Client: What surface of the target, the tail terminator, does this binder cover?

Consultant: It covers a patch of strands with neighbouring loops and a bit of helix, where hydrophobic side chains lie among polar and charged ones. All structures and effects on binding discussed here are computed, not measured.

Client: Here is the target: MIVAPDLTEATRGCIRDGLAELGVPAQPVSTNVPNPRPSSGRFITFEVLGGGKKNQRIARHTVVALVHDKTANEVAAGKVARQVAAVLEAAPDVLEVVTLAGTESVVRSDDPAVTGSCRYQVTVSWTVAYPTT

And here is the starting design, an 85-residue minibinder: SQKVIDEINGMIMLIHDVLAKDGKKFTAEQKAILRKEFQDNLDLYADYMAAVKAGDKKKMAILTAKNARMSAQSLKDIKEFLAEN

Folding the sequences together gives this model.
């Protein structure tokens, strides 16, 4: 019997550290929208979904990251979204349990309830090897 | 058929373990080769399990031969990449 690992903190660290390496100014990275929202309008939320097994120890997970910014900064936010995708796709080089990664999409997906804000959705597939210990 | 299942899963985990333990030592090209082989073995596992569920003995035999070729190639690649680095 093999229990799936908690990937949340690993994913948060991967995004934060990868963006820092690319020279992207620091911004909140969390599973929930910050409260209060940053005055800059810039933050990233993410979720790790899935766990559909390929065999007893290998599972497919989907990482969904939402890159938020003010609408006035939409071009820069789109670049950050592509940078987040690259960071998550590079996870096999930094997270031992991630063996493969592939970007599935980077799309604009504004929240109509939040005026003056833009949002990009990044979807990356991870193949994760579950530890035996 | 359980022997073949165990062999495919063993190769999947061997390639993973080599990448996890020794991946920093490999070139980008060597990592790409092993990652493709890892995915190919996952696909082989899925194909073999589907053949088992269907009771397709011909397909199981074809996939057993494919496993032997793929395993030989992956073991060769692992040995060569470890020796080079």
């Amino acid at each position: 019997m093999i229990v799936a690992p908690d990937l949340t903190e690993a994913t948060r660290g991967c995004i934060r550290d990868g963006l820092a390496e690319l020279g992207v100014p620091a911004q909140p990275v969390s599973t929930n929208v910050p409260n209060p929202r940053p005055s800059s309008g810039r933050f990233i939320t993410f979720e790790v979904l899935g766990g559909g097994k390929k065999n007893q120890r290998i599972a497919r997970h989907t990482v969904v990251a939402l890159v938020h910014d003010k609408t006035a900064n939409e071009v820069a936010a789109g670049k950050v979204a592509r940078q987040v995708a690259a960071v998550l796709e590079a996870a096999p080089d930094v997270l031992e349990v991630v063996t493969l990664a592939g970007t599935e999409s980077v799309v604009r997906s504004d929240d109509p309830a939040v005026t003056g804000s833009c949002r990009y959705q990044v979807t990356v597939s991870w193949t994760v090897a579950y530890p035996t210990t | 058929s359980q022997k073949v299942i165990d062999e495919i899963n063993g190769m999947i985990m061997l390639i993973h373990d080599v990448l996890a333990k020794d991946g920093k030592k490999f070139t980008a090209e060597q990592k790409a080769i092993l990652r493709k082989e890892f995915q190919d073995n996952l696909d082989l596992y899925a194909d073999y399990m589907a053949a088992v569920k269907a009771g397709d003995k011909k397909k199981m035999a074809i996939l057993t031969a494919k496993n032997a070729r793929m395993s030989a190639q992956s073991l060769k690649d692992i040995k060569e990449f470890l020796a080079e680095n």

How do they meet?

Consultant: On binder helix 1, N9, I12 and M13 cover target N55, R57 and I58, while H16 and A20 reach target T99, A129 and E96. On helix 2, K31 and R35 pair with target D93, and F38, Q39, L42 and Y45 run from target L100 across to K54.

Client: Is the binder mutant E29->K likely to gain or lose affinity?

Consultant: Likely neither; predicted affinity holds. This helix 2 position makes no lasting target contact as glutamate or lysine, which probably explains why reversing its charge matters so little. The starting design remains the incumbent, our best so far.

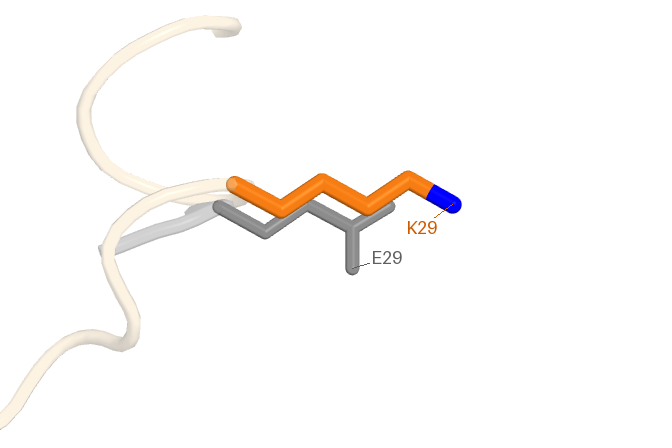
E29->K, with the old side chain gray and the new one orange; target residues, blue in close-ups, are too distant to appear here. Dashes in these pictures mark polar contacts in a single prediction; the description keeps to bonds found in a majority of the models.

Client: True or false: K53->G would cost the binder some of its binding.

Consultant: False; binding is predicted to be retained. Binder K53, also on helix 2, has no stable partner on the target, and neither does glycine. With nothing gained, the mutation is left behind.

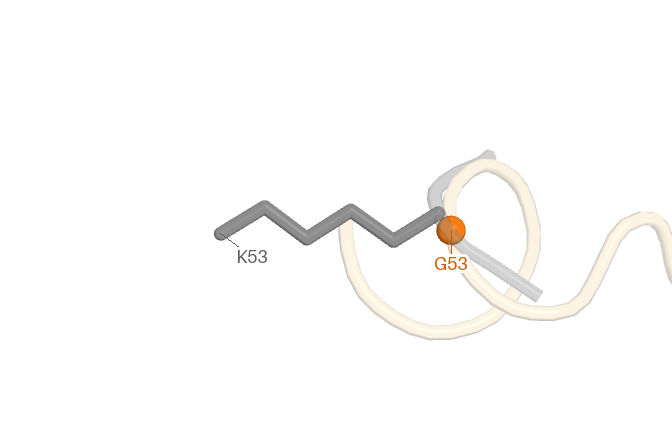
K53->G, with no target residue near enough to draw.

Client: I'm deciding whether to order F38->L. Does it bind better or worse than the incumbent?

Consultant: Far worse; predicted binding drops sharply. F38 sits on helix 2 and rests against target I58, T99, L100 and T127. With leucine, the binder cannot be placed reliably on the target. Leucine is hydrophobic too, so the ring's size and flat shape probably matter.

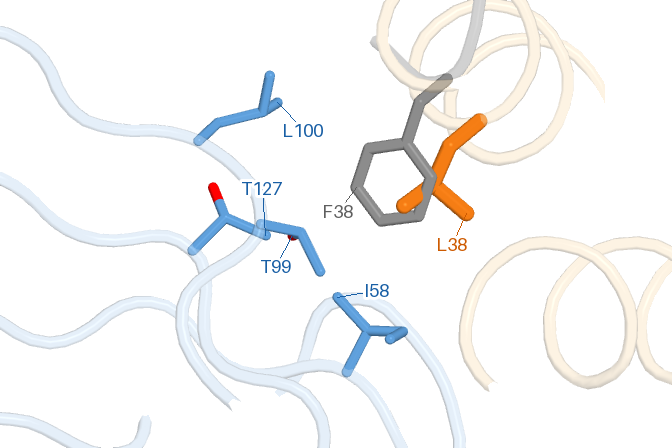
F38->L beside target I58, T99, L100 and T127.

Client: True or false: Y45->E would boost affinity.

Consultant: False; modelled affinity goes down. Y45, on helix 2, lies against target K54 and N55, whereas glutamate keeps only N55. An acid near a lysine might look attractive, but no salt bridge appears, and the broad ring seems to cover this loop better.

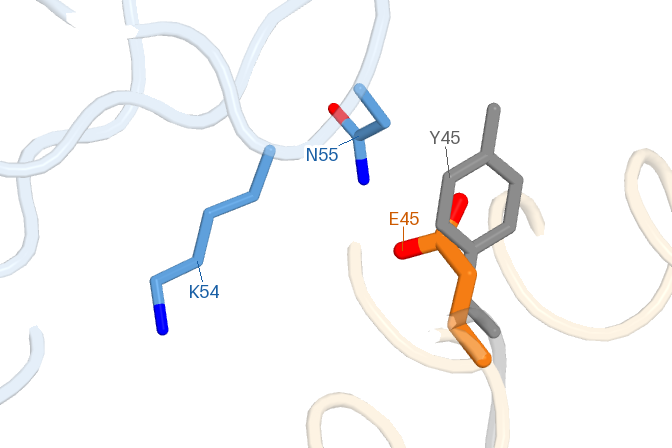
Y45->E beside target K54 and N55.

Client: Is F38->M likely to gain or lose affinity?

Consultant: It is predicted to lose a great deal. Methionine still touches target T99 and L100 but gives up I58 and T127, and binder L42 also loses contact with target I58. A flexible chain apparently cannot span the patch as the ring does.

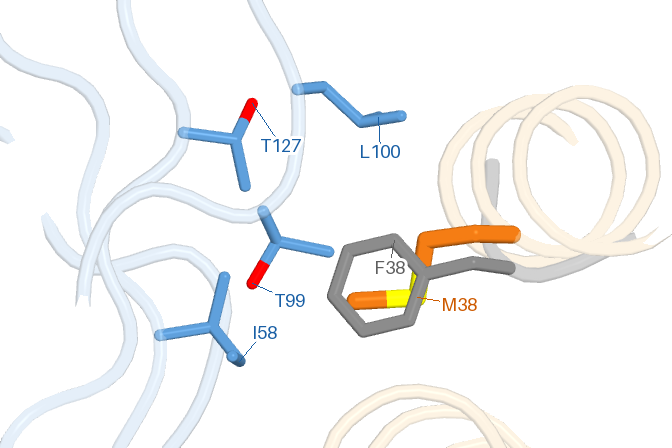
F38->M with target I58, T99, L100 and T127.

Client: True or false: L19->I would cost some binding.

Consultant: True, binding is predicted to weaken. L19, on helix 1, only grazes target T99, and isoleucine has no lasting contact. Binder R35 gains hydrogen bonds to the backbone of target P92 and T99, so the contacts don't readily explain the decline. Leucine stays.

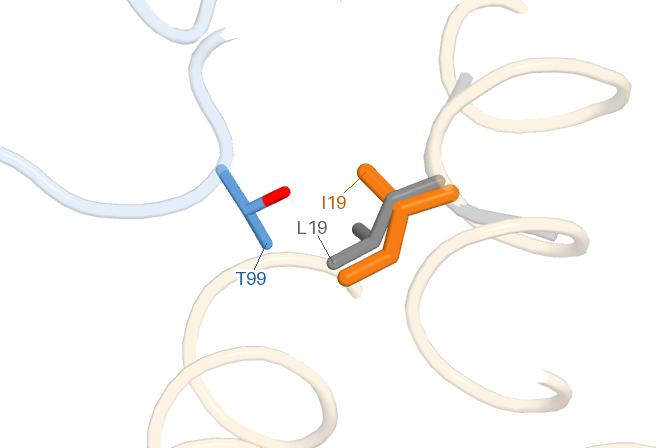
L19->I near target T99.

Client: If I order R35->Y, should I expect better or worse binding than the incumbent's?

Consultant: Expect far worse. R35, on helix 2, forms a salt bridge with target D93 and leans on target L100, while the tyrosine mutant has no dependable bound arrangement. Arginine's charged tip and long hydrocarbon stem plausibly suit this pair of neighbours in a way a neutral ring cannot.

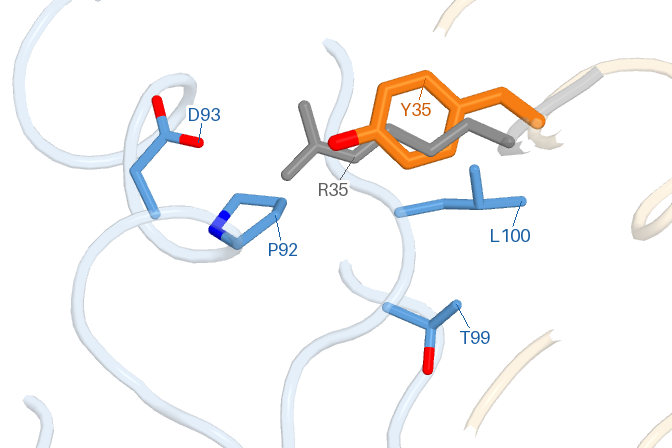
R35->Y among target P92, D93, T99 and L100.

Client: True or false: I12->W would raise affinity.

Consultant: False; computed affinity falls steeply. I12, on helix 1, makes a hydrophobic contact with target I58. With tryptophan, the binder's position becomes uncertain, perhaps because there is no room for such a large ring.

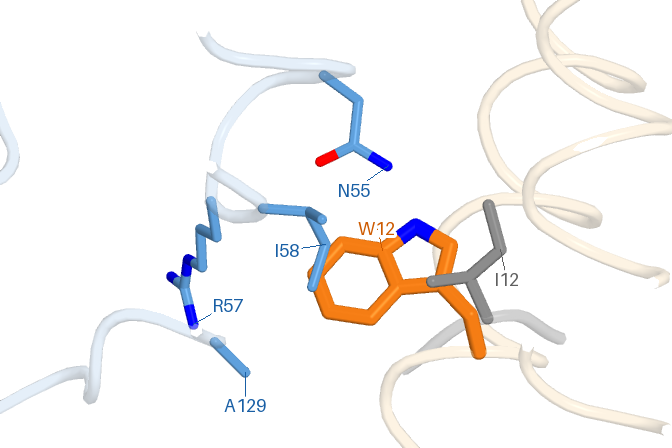
I12->W among target N55, R57, I58 and A129.

Client: How would you assess S71->T: a gain or a loss?

Consultant: Likely neither; affinity is expected to hold. The position is on binder helix 3, and neither serine nor threonine steadily engages the target, so the extra methyl group seems to have little to act on. The starting design is still the incumbent.

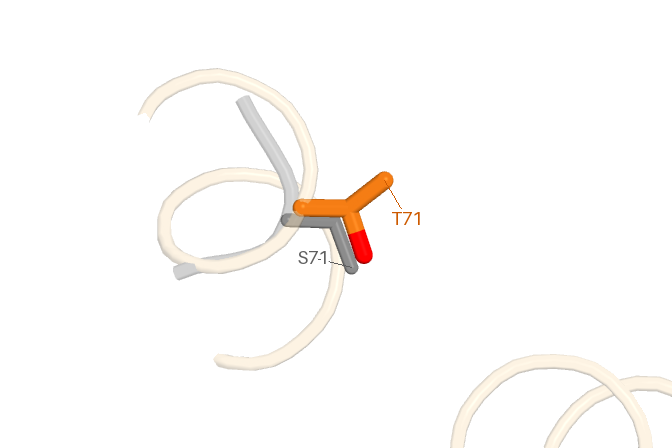
S71->T, with no target residue within drawing range.

Client: True or false: M13->I would give up some binding.

Consultant: True, some is lost in the prediction. At this helix 1 position, both residues sit against target R57 and I58, so the contacts don't account for it. Unbranched methionine may simply mould itself to that surface more closely.

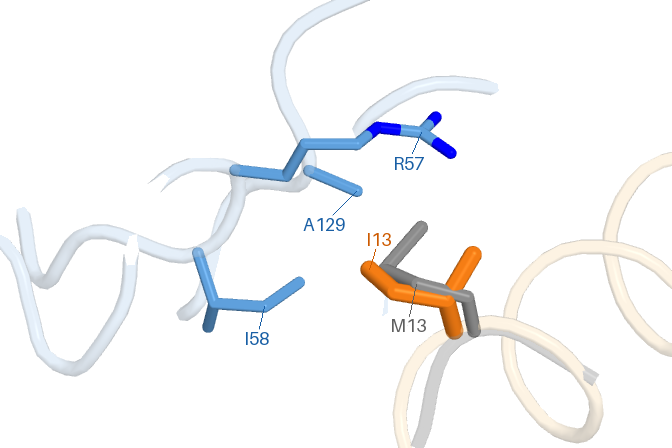
M13->I beside target R57, I58 and A129.

Client: I'm considering ordering D17->N. Better or worse than the incumbent?

Consultant: Better; predicted binding improves. Neither residue at this helix 1 position holds a steady target contact, so no direct interaction explains the gain. Removing a negative charge might ease repulsion from target D93 and E96, but that is an inference. This mutant becomes the incumbent.

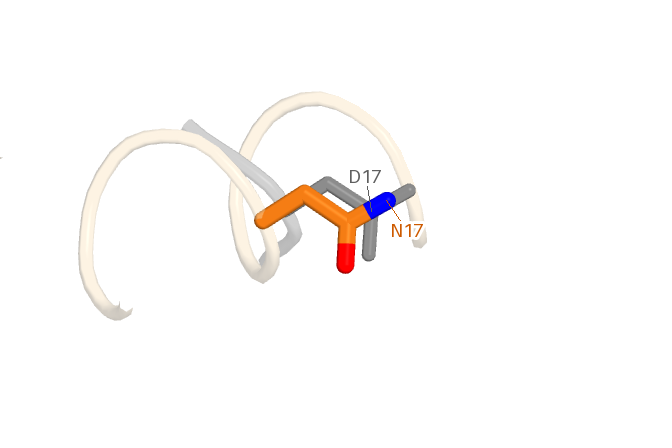
D17->N, with no target residue close enough to show.

Client: True or false: adding H16->N to that incumbent would boost affinity.

Consultant: False; predicted affinity goes far down. H16, on helix 1, hydrogen-bonds to target T99 and, in this design, nestles against target V97 and A129. Asparagine keeps the hydrogen bond and loses the packing, which suggests that the ring's fit matters as well as its polarity.

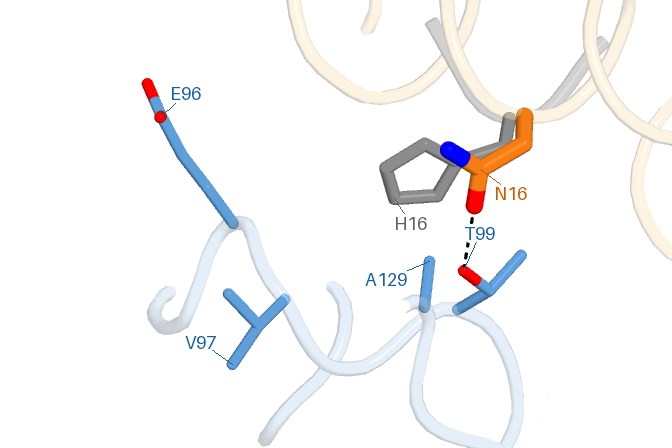
H16->N among target E96, V97, T99 and A129.

Client: Would F38->R be likely to gain or lose affinity?

Consultant: A large loss is expected. The ring's contacts with target I58, T99, L100 and T127 give way to a complex too uncertain to interpret. Burying a charge on this uncharged patch is probably costly, on top of losing the ring.

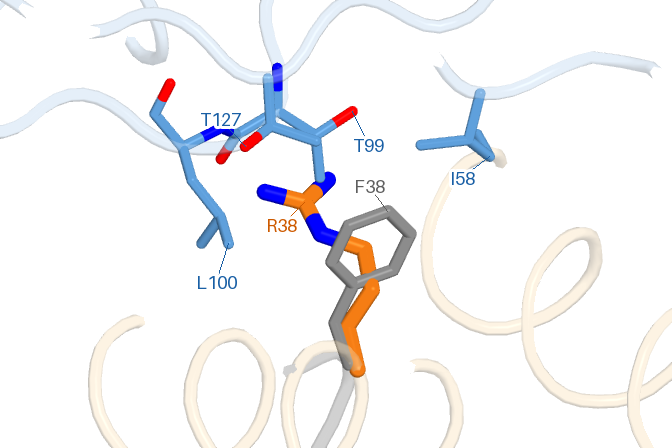
F38->R laid onto the earlier design's pose, with target I58, T99, L100 and T127.

Client: True or false: with N17 in the binder, F38->L would cost binding.

Consultant: True, and the predicted loss is again large. Leucine yields no trustworthy placement, where phenylalanine spans target I58, T99, L100 and T127. The gain from D17->N does not appear to compensate.

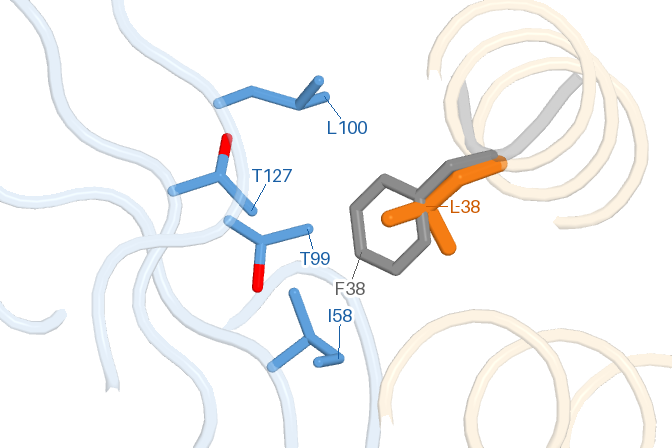
F38->L shown against target I58, T99, L100 and T127.

Client: Suppose I order A20->Q. Does it bind better or worse than the incumbent?

Consultant: Better; modelled binding improves. A20, on helix 1, simply rests against target E96. Glutamine keeps that contact and hydrogen-bonds to the backbone of target P92, L95, E96 and V98, while binder H16 gains packing against target T99. Glutamine's reach, with an amide that both donates and accepts hydrogen bonds, probably suits the exposed backbone around this loop. The incumbent now carries D17->N/A20->Q.

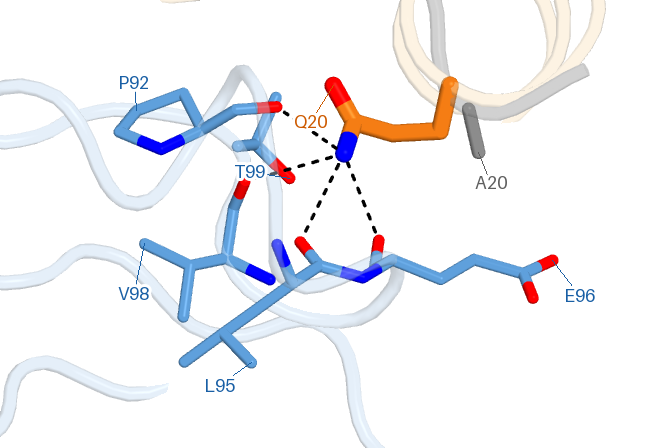
A20->Q among target P92, L95, E96, V98 and T99.

Client: True or false: L19->E would increase affinity.

Consultant: False; computed affinity drops a long way. Binder L19 merely brushes target T99, yet glutamate leaves the binding arrangement unresolved. So slight a contact explains little. Since isoleucine also fares worse, leucine's shape may help support the binder's own helices, with a charge being more disruptive still.

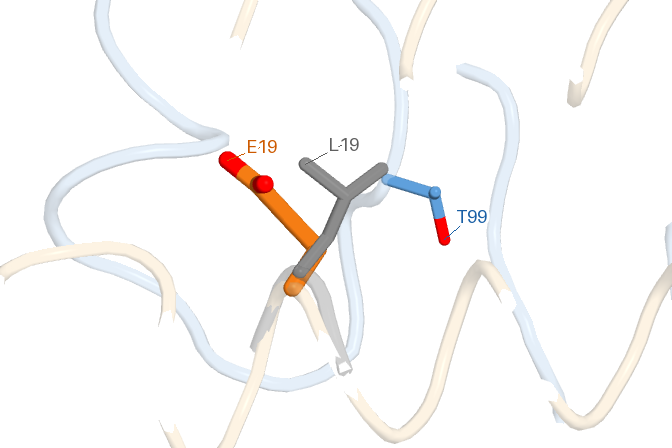
L19->E laid onto the earlier design's pose, near target T99.

Client: Assess F38->L on the D17->N/A20->Q incumbent. Gain or loss?

Consultant: A heavy loss is predicted once more. Phenylalanine still covers target I58, T99, L100 and T127, and the leucine mutant has no convincing docked position. Even the hydrogen bonds from binder Q20 seem unable to stand in for that packing.

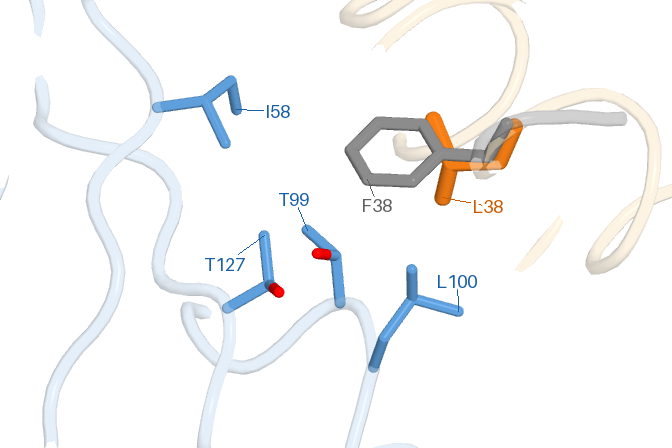
F38->L with target I58, T99, L100 and T127 around it.

Client: True or false: H16->Y would cost the binder some binding.

Consultant: True, and a great deal by the prediction. H16 hydrogen-bonds to target T99 and fits against both it and target A129; with tyrosine, no reliable complex emerges. Tyrosine may be too long and asparagine too small for a site where histidine supplies both bond and fit.

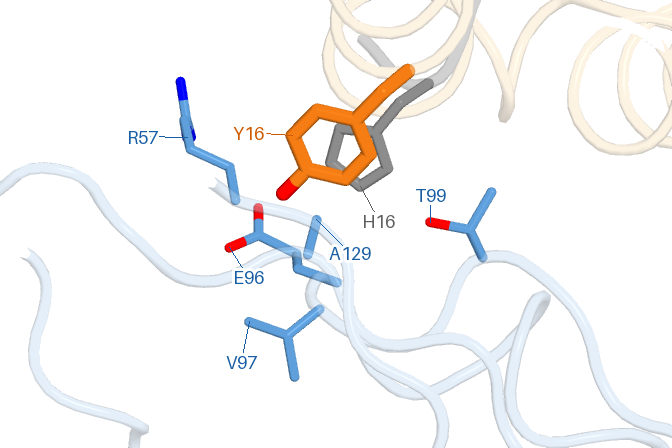
H16->Y among target R57, E96, V97, T99 and A129.

Client: I'm weighing an order for N9->P. Better or worse than the incumbent?

Consultant: Far worse; expected binding drops. N9, on helix 1, lies against target N55 and hydrogen-bonds to it. Proline keeps no stable contact, and binder Y45 loses touch with target K54. Proline also lacks the backbone NH that a helix uses, so distortion may add to the damage.

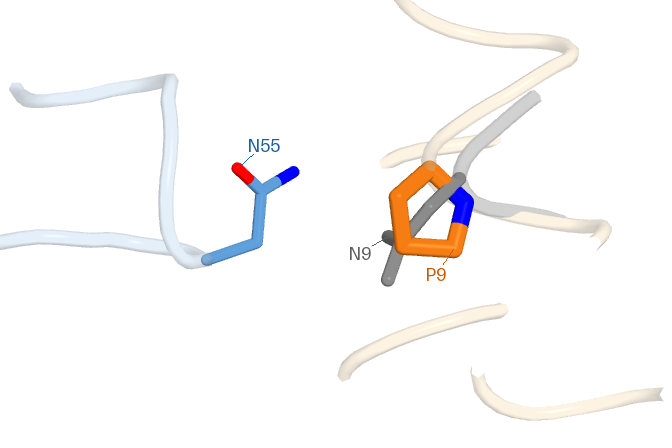
N9->P beside target N55.

Client: Which design comes out best overall?

Consultant: The one carrying D17->N/A20->Q, which is predicted to bind far better than the start and has a confidently modelled interface. Its sequence is: SQKVIDEINGMIMLIHNVLQKDGKKFTAEQKAILRKEFQDNLDLYADYMAAVKAGDKKKMAILTAKNARMSAQSLKDIKEFLAEN

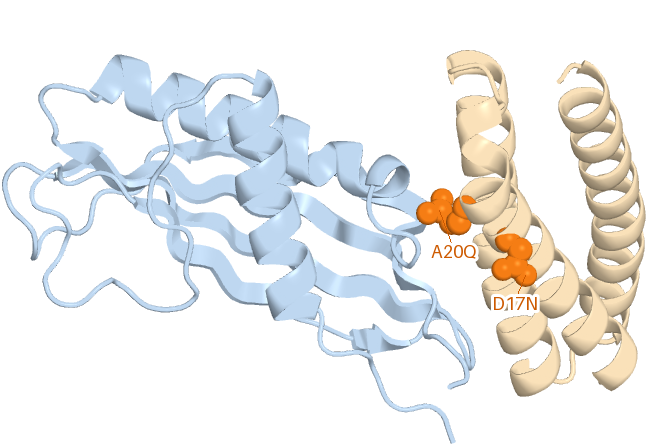
The whole final complex, with the target pale blue, the binder pale orange and the side chains changed by D17->N/A20->Q as orange spheres.

Client: So what does this target want from a binder?

Consultant: The predictions favor a closely fitted hydrophobic centre. That means phenylalanine at binder position 38, over target I58, T99, L100 and T127, with isoleucine at 12 and methionine at 13 against target I58. Beside them, histidine at 16 offers both packing and a hydrogen bond to target T99.

Around that centre, they favor arginine at binder position 35 for target D93 and L100, glutamine at 20 for the backbone around target E96, and asparagine at 9 with tyrosine at 45 for the target's K54 and N55 loop. They also prefer neutral asparagine to aspartate at 17, and leucine at 19, for reasons the contacts leave open. In the final model, binder K21 and K31 form salt bridges with target E96 and D93 respectively, though no mutant tests them.

The mutations at binder positions 29, 53 and 71, which lack steady target contacts, make little predicted difference. What the predictions disfavor is replacing the ring at 38, resizing H16, trading R35 for tyrosine, putting tryptophan at 12, isoleucine at 13 or 19, or an acid at 19 or 45, and introducing proline into the helix at 9.